Nanobody mutations against a putative helix-turn-helix protein

Our target is a putative DNA-binding, helix-turn-helix domain-containing protein.

Target sequence: MTKETKIFREWSFAQKRDEWMRRLASVPERDIASGAKLVGFRLTLYMHEWKRRAHPGYDQLGSDCGMGARVVQTHTKALEKAGWIEVRRRRNIGNTYWLRYPWERDPFSEQEYDNGTGVPLVTEP

Starting nanobody, numbered sequentially along the chain: EVQLVESGGGLVQAGESLRLSCAASGSTSSIAIMGWYRQPPGKQREGVAAIYSDGRTKYAESVKGRFAISKANAKNTVYLQMNSLRPEDTAVYYCKVRTYFGDYWGQGTQVTVSS

Every structure and binding outcome here is a computer prediction rather than a measurement.

Step 1. We assess A32S+F101P, and the binder is predicted to underperform the starting nanobody, which remains our working design. There, Ala32 in CDR1 rests against the target's Trp103, and Phe101 in CDR3 lies against the target's Asp31. Serine adds polarity beside an aromatic ring, and proline restricts the loop's backbone. Either could hurt, but the variant cannot be placed reliably on the target, so we have no new contacts to inspect.

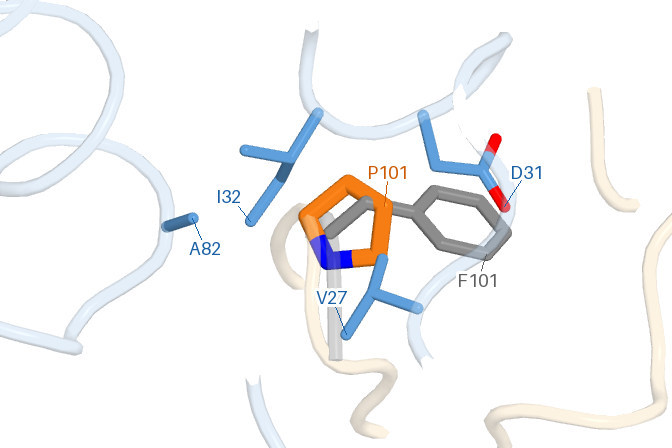
F101P is shown with target Val27, Asp31, Ile32 and Ala82, with the old side chain gray, the new one orange and the target's residues blue. Throughout, dashed lines are the polar contacts of just the one model drawn; the text counts only contacts that most of the models share.

Step 2. After K58Y+F101L, the binder is expected to bind far more loosely. Lys58 in CDR2 forms a salt bridge with target Asp106 and also touches target Phe108. Tyrosine cannot supply that positive charge, which is a plausible cost. However, binder position 101 changes too, and no trustworthy bound structure emerges.

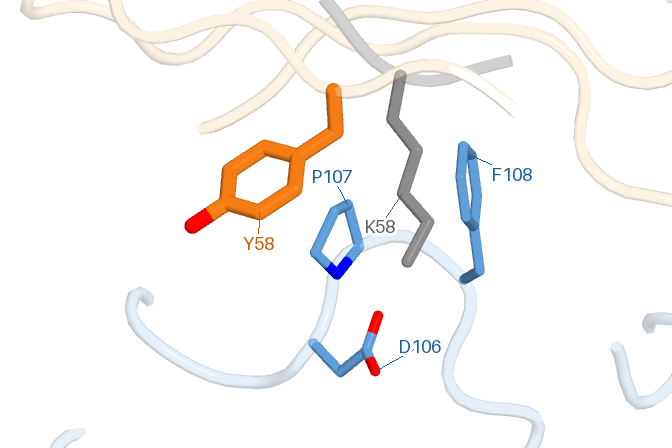
K58Y is shown with target Asp106, Pro107 and Phe108.

Step 3. Judged against the working design, the R56H+F101R variant's predicted hold on the target is much looser. Arg56 in CDR2 pairs with target Glu104, and a shorter, mostly neutral histidine is a poor substitute in a salt bridge. You might expect the new Arg101 to compensate beside target Asp31, but we see no such rescue, and the variant's placement is uncertain.

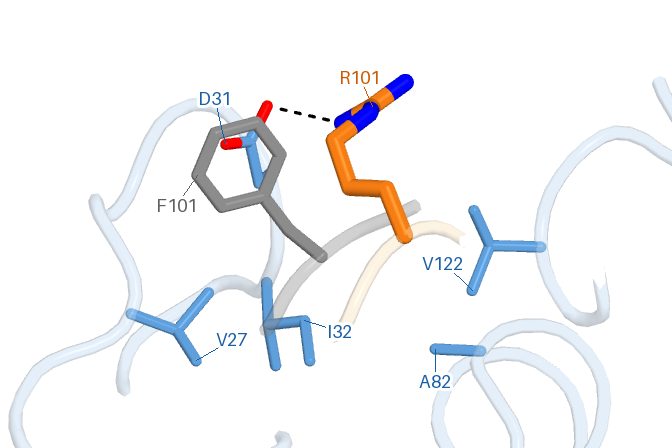
F101R is shown with target Val27, Asp31, Ile32, Ala82 and Val122.

Step 4. Computed affinity following F101A turns out higher, and this becomes the working design. Alanine still touches target Asp31, while the binder's neighboring Tyr100 gains contact with target Pro102. Because this mutation comes alone, we can credit it. Removing the large ring may let the loop settle more closely against the target.

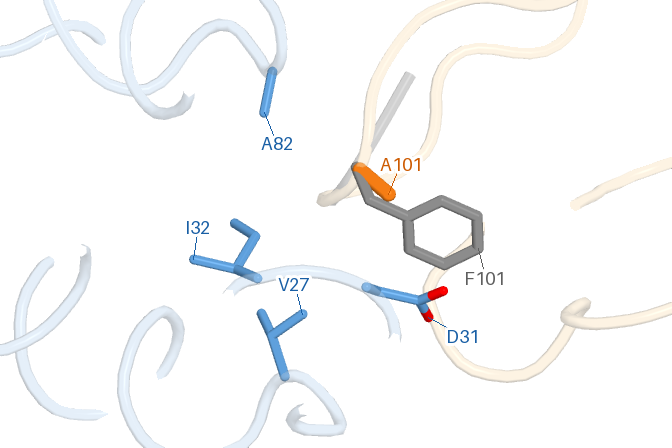
F101A is shown with target Val27, Asp31, Ile32 and Ala82.

Step 5. Swap in A32D+Y52S+R98K and we get a much weaker predicted binder, with no dependable bound structure. Aspartate puts a charge where the binder's Ala32 meets target Trp103. Serine removes the CDR2 ring that lies against target Glu104, and lysine in CDR3 keeps a positive charge where Arg98 sits near target Arg105. We cannot divide the blame among them.

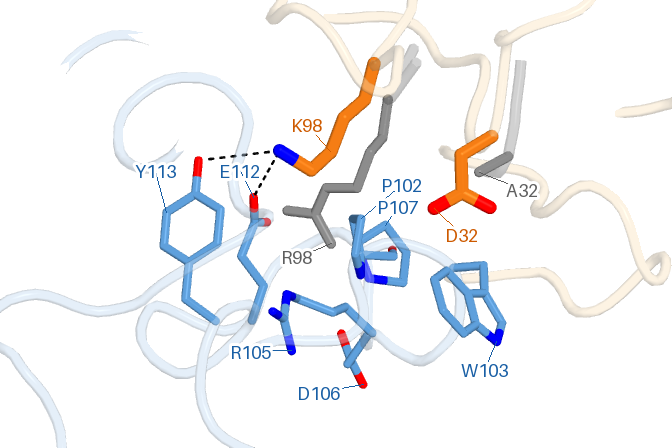
R98K and A32D are shown with target residues including Trp103, Arg105 and Glu112.

Step 6. As far as predicted binding goes, A101P is highly detrimental. The binder's Ala101 sits against target Asp31, whereas the proline variant finds no convincing fit. A compact side chain is evidently not enough. Proline lacks a backbone NH and limits backbone angles, so it may deny CDR3 the shape it needs.

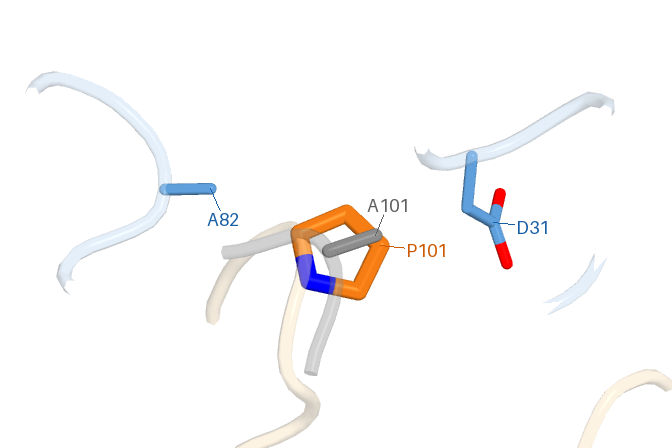
A101P is shown with target Asp31 and Ala82.

Step 7. We assess Y100L+G102K+D103Y, and the binder is predicted to outperform the working design, so all three mutations carry forward. Leu100 gives up tyrosine's hydrogen bond to target Arg23 and its contact with target Pro102. It still nestles among the target's Arg23, Val27, Trp84 and Trp103, keeping the backbone hydrogen bond to Trp84. The binder's Lys102 only grazes target Asp31, while Tyr103 lies against target Glu112, replacing an acid that may have been repelled there.

The binder also shifts. Its Tyr52 and Arg98 gain hydrogen bonds to the target backbone at Arg105 and Ala82, respectively, and its Ala50 leaves target Phe108. Any of these changes may contribute to the outcome.

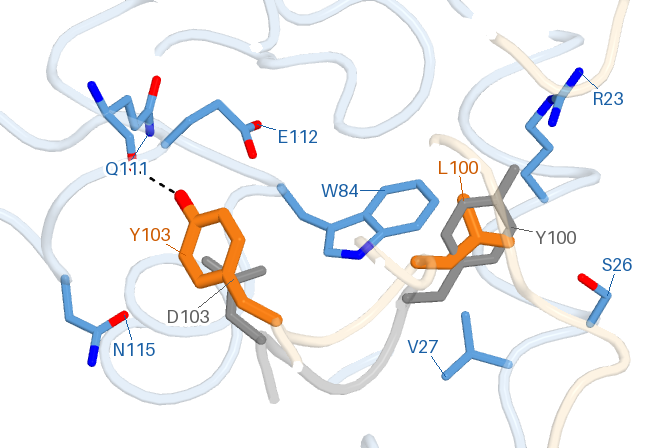
Y100L and D103Y are shown with target residues including Arg23, Val27, Trp84 and Glu112.

Step 8. After I33V+L100W, the binder is expected to bind more loosely. Val33 in CDR1 makes closer contact with target Pro107 than isoleucine does. Trp100 keeps the target's Arg23 and Trp84 but loses its Val27 and Trp103, and the binder's Arg98 loses the bond to target Ala82. A broad, rigid indole may fit this patch less well than leucine, although the two mutations are not separated.

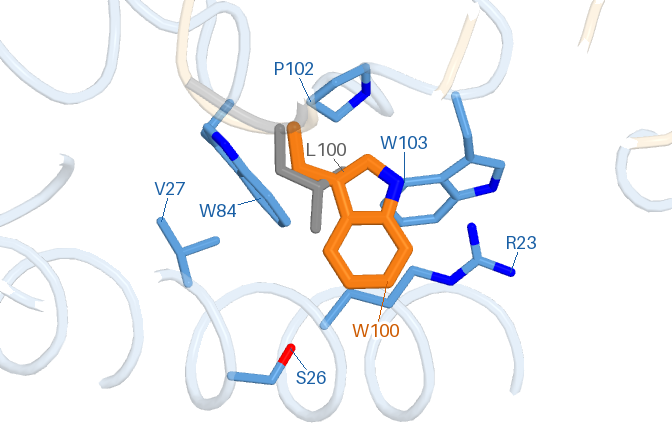
L100W is shown with target residues including Arg23, Val27, Trp84 and Trp103.

Step 9. Against the working design, the I33T+Y52H+R56W variant's modelled hold is far looser. Trp56 forfeits the salt bridge with target Glu104 and merely brushes target Pro107. His52 trades tyrosine's contacts with the target's Trp103, Glu104 and Arg105 for a hydrogen bond to the Trp103 backbone, while the binder's Thr33 stays marginal. The binder repositions, and its Arg98 switches from the target backbone at Ala82 to Pro102. The new bonds apparently cannot repay the losses.

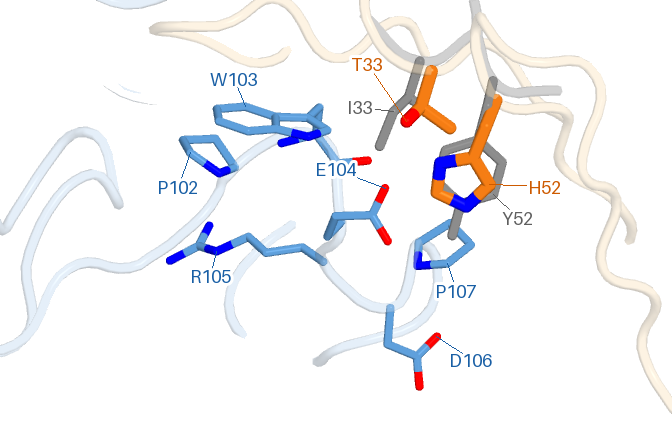
Y52H and I33T are shown with the target stretch from Pro102 to Pro107.

Step 10. Predicted affinity following R98Q+A101N+Y103S turns out much lower. Asn101 does gain a hydrogen bond to target Asp31 and a contact with target Val27, though it leaves target Ile32. But Gln98 loses the bond to target Ala82, and Ser103 lets go of target Glu112. The binder moves, and its Leu100 loses the backbone bond to target Trp84. An attractive new hydrogen bond can thus accompany a poorer interface overall.

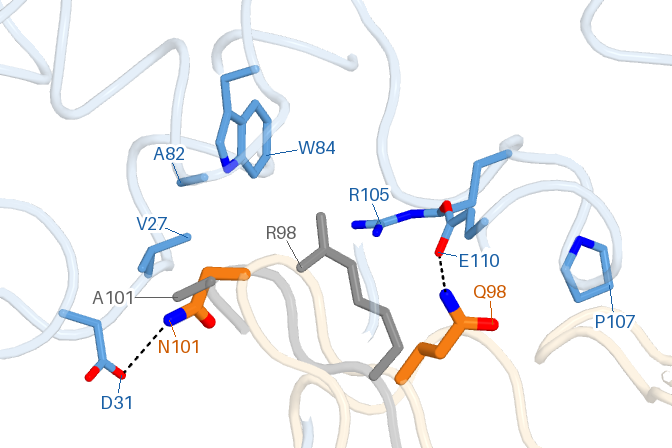
R98Q and A101N are shown with target residues including Val27, Asp31, Ala82 and Arg105.

Step 11. Swap in Y59F and the binder is predicted to bind much like the working design, so we keep tyrosine. Either ring at this CDR2 position only skims target Phe108, which suggests that the hydroxyl contributes little to the interface.

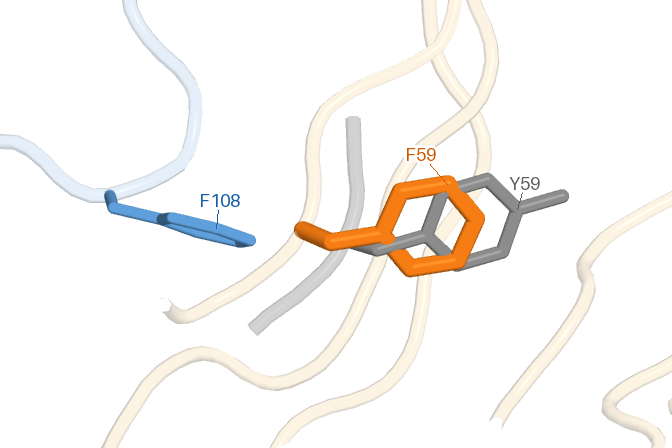
Y59F is shown with target Phe108.

Step 12. For modelled binding, L100P+A101V+Y103R is severely detrimental, and the variant has no reliable placement. Proline removes the leucine side chain from the patch around target Trp84 and may disturb the backbone bond there. Valine adds branching beside target Asp31, and arginine replaces the ring against target Glu112. Step 6 makes proline in this loop a reasonable suspect, but here it is not isolated.

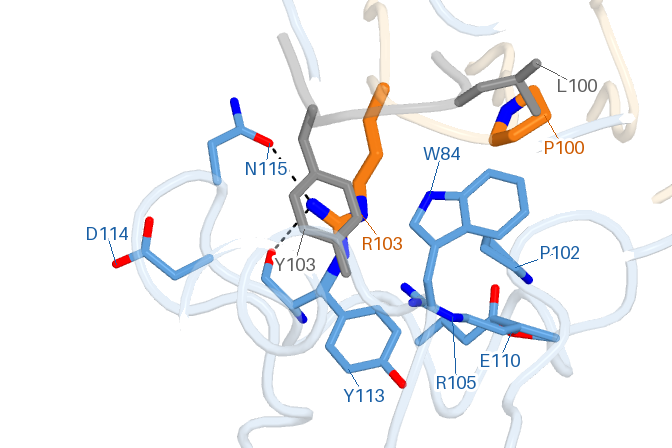
L100P and Y103R are shown with target residues including Trp84, Pro102, Arg105 and Tyr113.

Step 13. We assess A32V+Y103A, and the binder is predicted to outperform the working design, which it replaces. Val32 keeps the contact with target Trp103 and offers more nonpolar surface, while the binder's Ala103 has no lasting partner. The binder's Ile33 and Arg98 now lean on target Arg105, although its Tyr37 leaves target Phe108 and Arg98 loses the bond to target Ala82. Valine may fit better, alanine may free the loop to settle, or both. Either way, the tyrosine against target Glu112 looks dispensable.

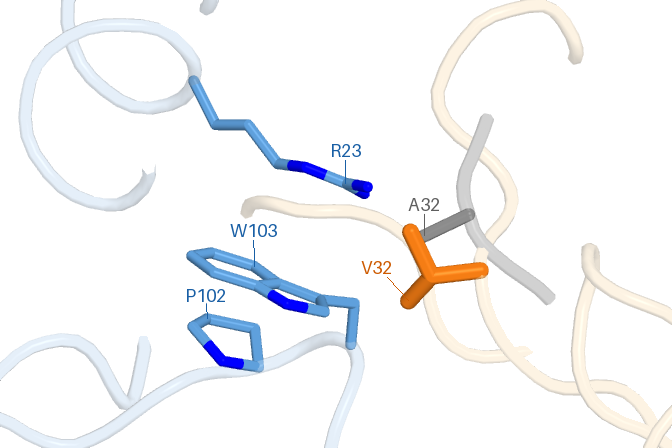
A32V is shown with target Arg23, Pro102 and Trp103.

Step 14. After Y52L, the binder is expected to bind more loosely. Its Tyr52 lies against the target's Trp103 and Glu104 and hydrogen-bonds to the target backbone at Arg105. Leucine makes only glancing contact with target Trp103 and Pro107, and the binder's Lys96 also loses a bond to the backbone of target Glu112. This single mutation suggests that the site rewards tyrosine's reach, flat ring and hydroxyl over plain hydrophobicity.

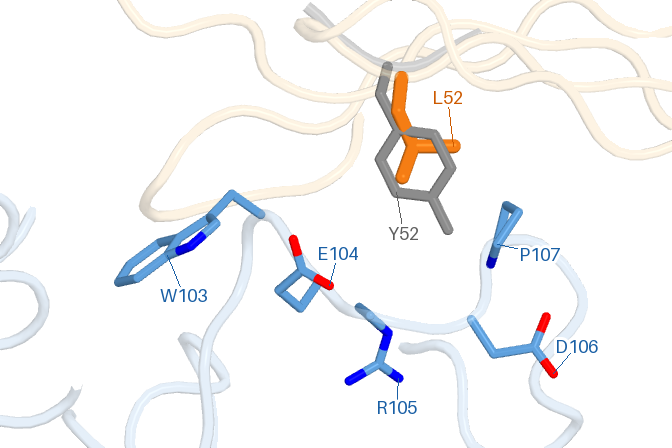
Y52L is shown with the target stretch from Trp103 to Pro107.

Step 15. Compared with the working design, the V32L+Y59L variant's predicted hold is looser. Leu32 keeps target Trp103 and adds target Pro102, while Leu59, like tyrosine, hardly reaches target Phe108. The contacts do not explain the decline, and either mutation could be responsible.

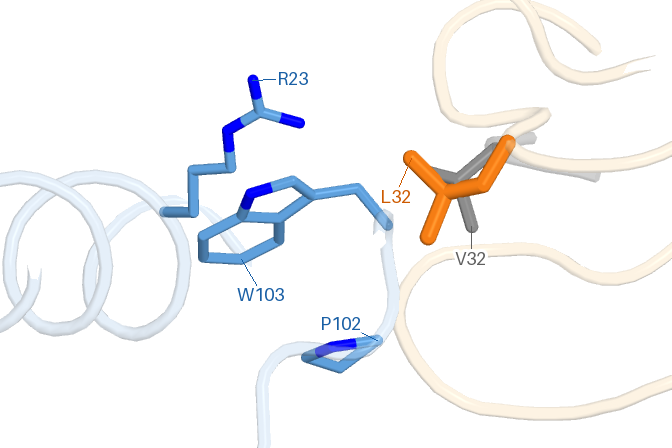
V32L is shown with target Arg23, Pro102 and Trp103.

Step 16. Computed affinity following K58I+L100F turns out far lower. Ile58 preserves contact with target Pro107 and Phe108 but loses the salt bridge to target Asp106. Phe100 retains the target's Arg23 and Trp84 while exchanging its Val27 for Trp103. The binder's Ile33 gains target Pro107, and its Tyr37 and Ala50 gain target Phe108. That extra packing seems unable to replace the charge pair, leucine's fit, or both.

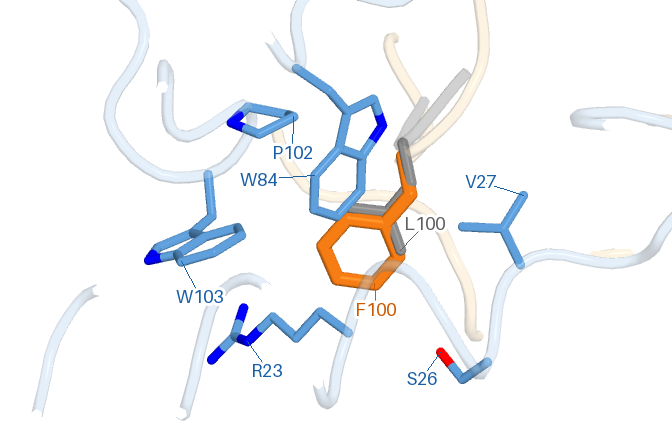
L100F is shown with target residues including Arg23, Val27, Trp84 and Trp103.

Step 17. Swap in R56I+R98V+L100V and we end up with a far weaker predicted binder, whose position on the target is unresolved. Removing the binder's Arg56 and Arg98 eliminates the charges that pair with target Glu104 and Glu112, respectively. Valine also has less reach than leucine toward target Val27 and Trp84. Each could contribute to the loss.

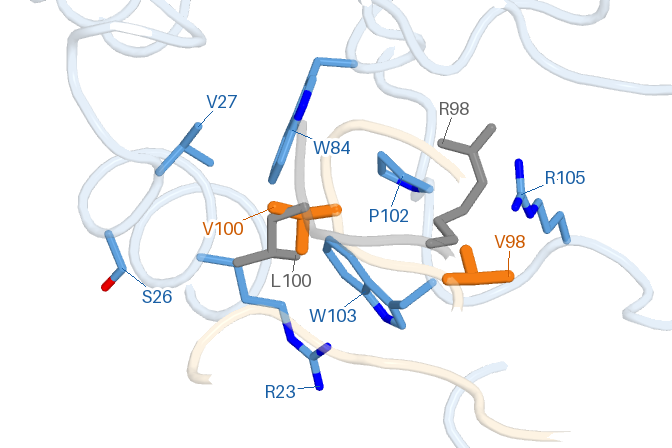
L100V and R98V are shown with target residues including Arg23, Val27, Trp84 and Arg105.

The best design overall comes from step 13. It carries A32V+Y100L+F101A+G102K+D103A relative to the start and is predicted to bind far better.

Final sequence: EVQLVESGGGLVQAGESLRLSCAASGSTSSIVIMGWYRQPPGKQREGVAAIYSDGRTKYAESVKGRFAISKANAKNTVYLQMNSLRPEDTAVYYCKVRTLAKAYWGQGTQVTVSS

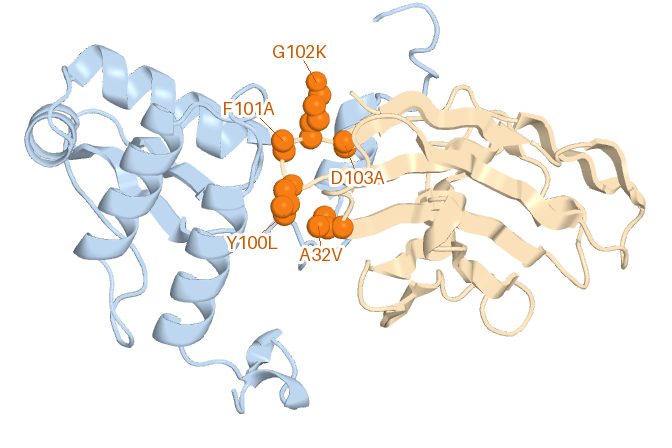
The whole final complex is shown with the target pale blue, the binder pale orange and the side chains that differ from the start as orange spheres.

So what does this target want? In CDR3, the predictions favor leucine at binder position 100, fitted against the target's Arg23, Val27 and Trp84 with a backbone hydrogen bond to Trp84, followed by a small alanine beside target Asp31. In CDR1, they favor a modest nonpolar residue such as Val32 against target Trp103. In CDR2, they favor Tyr52, which combines ring contacts with a bond to the target backbone.

Around these, the favored design keeps positive charges facing the target's acids: binder Arg56 with Glu104, binder Lys58 with Asp106, and binder Lys96 and Arg98 with Glu112. Its framework helps too, with Tyr37 and Gly47 hydrogen-bonding to target Pro107 and Tyr113, respectively. Binder position 103 can be small, and position 59 tolerates phenylalanine.

The predictions argue most directly against proline at binder position 101 and leucine at 52. They also disfavor variants that remove those salt bridges or replace the binder's Leu100 with a bulky ring, valine or proline, although that evidence comes from combined mutations.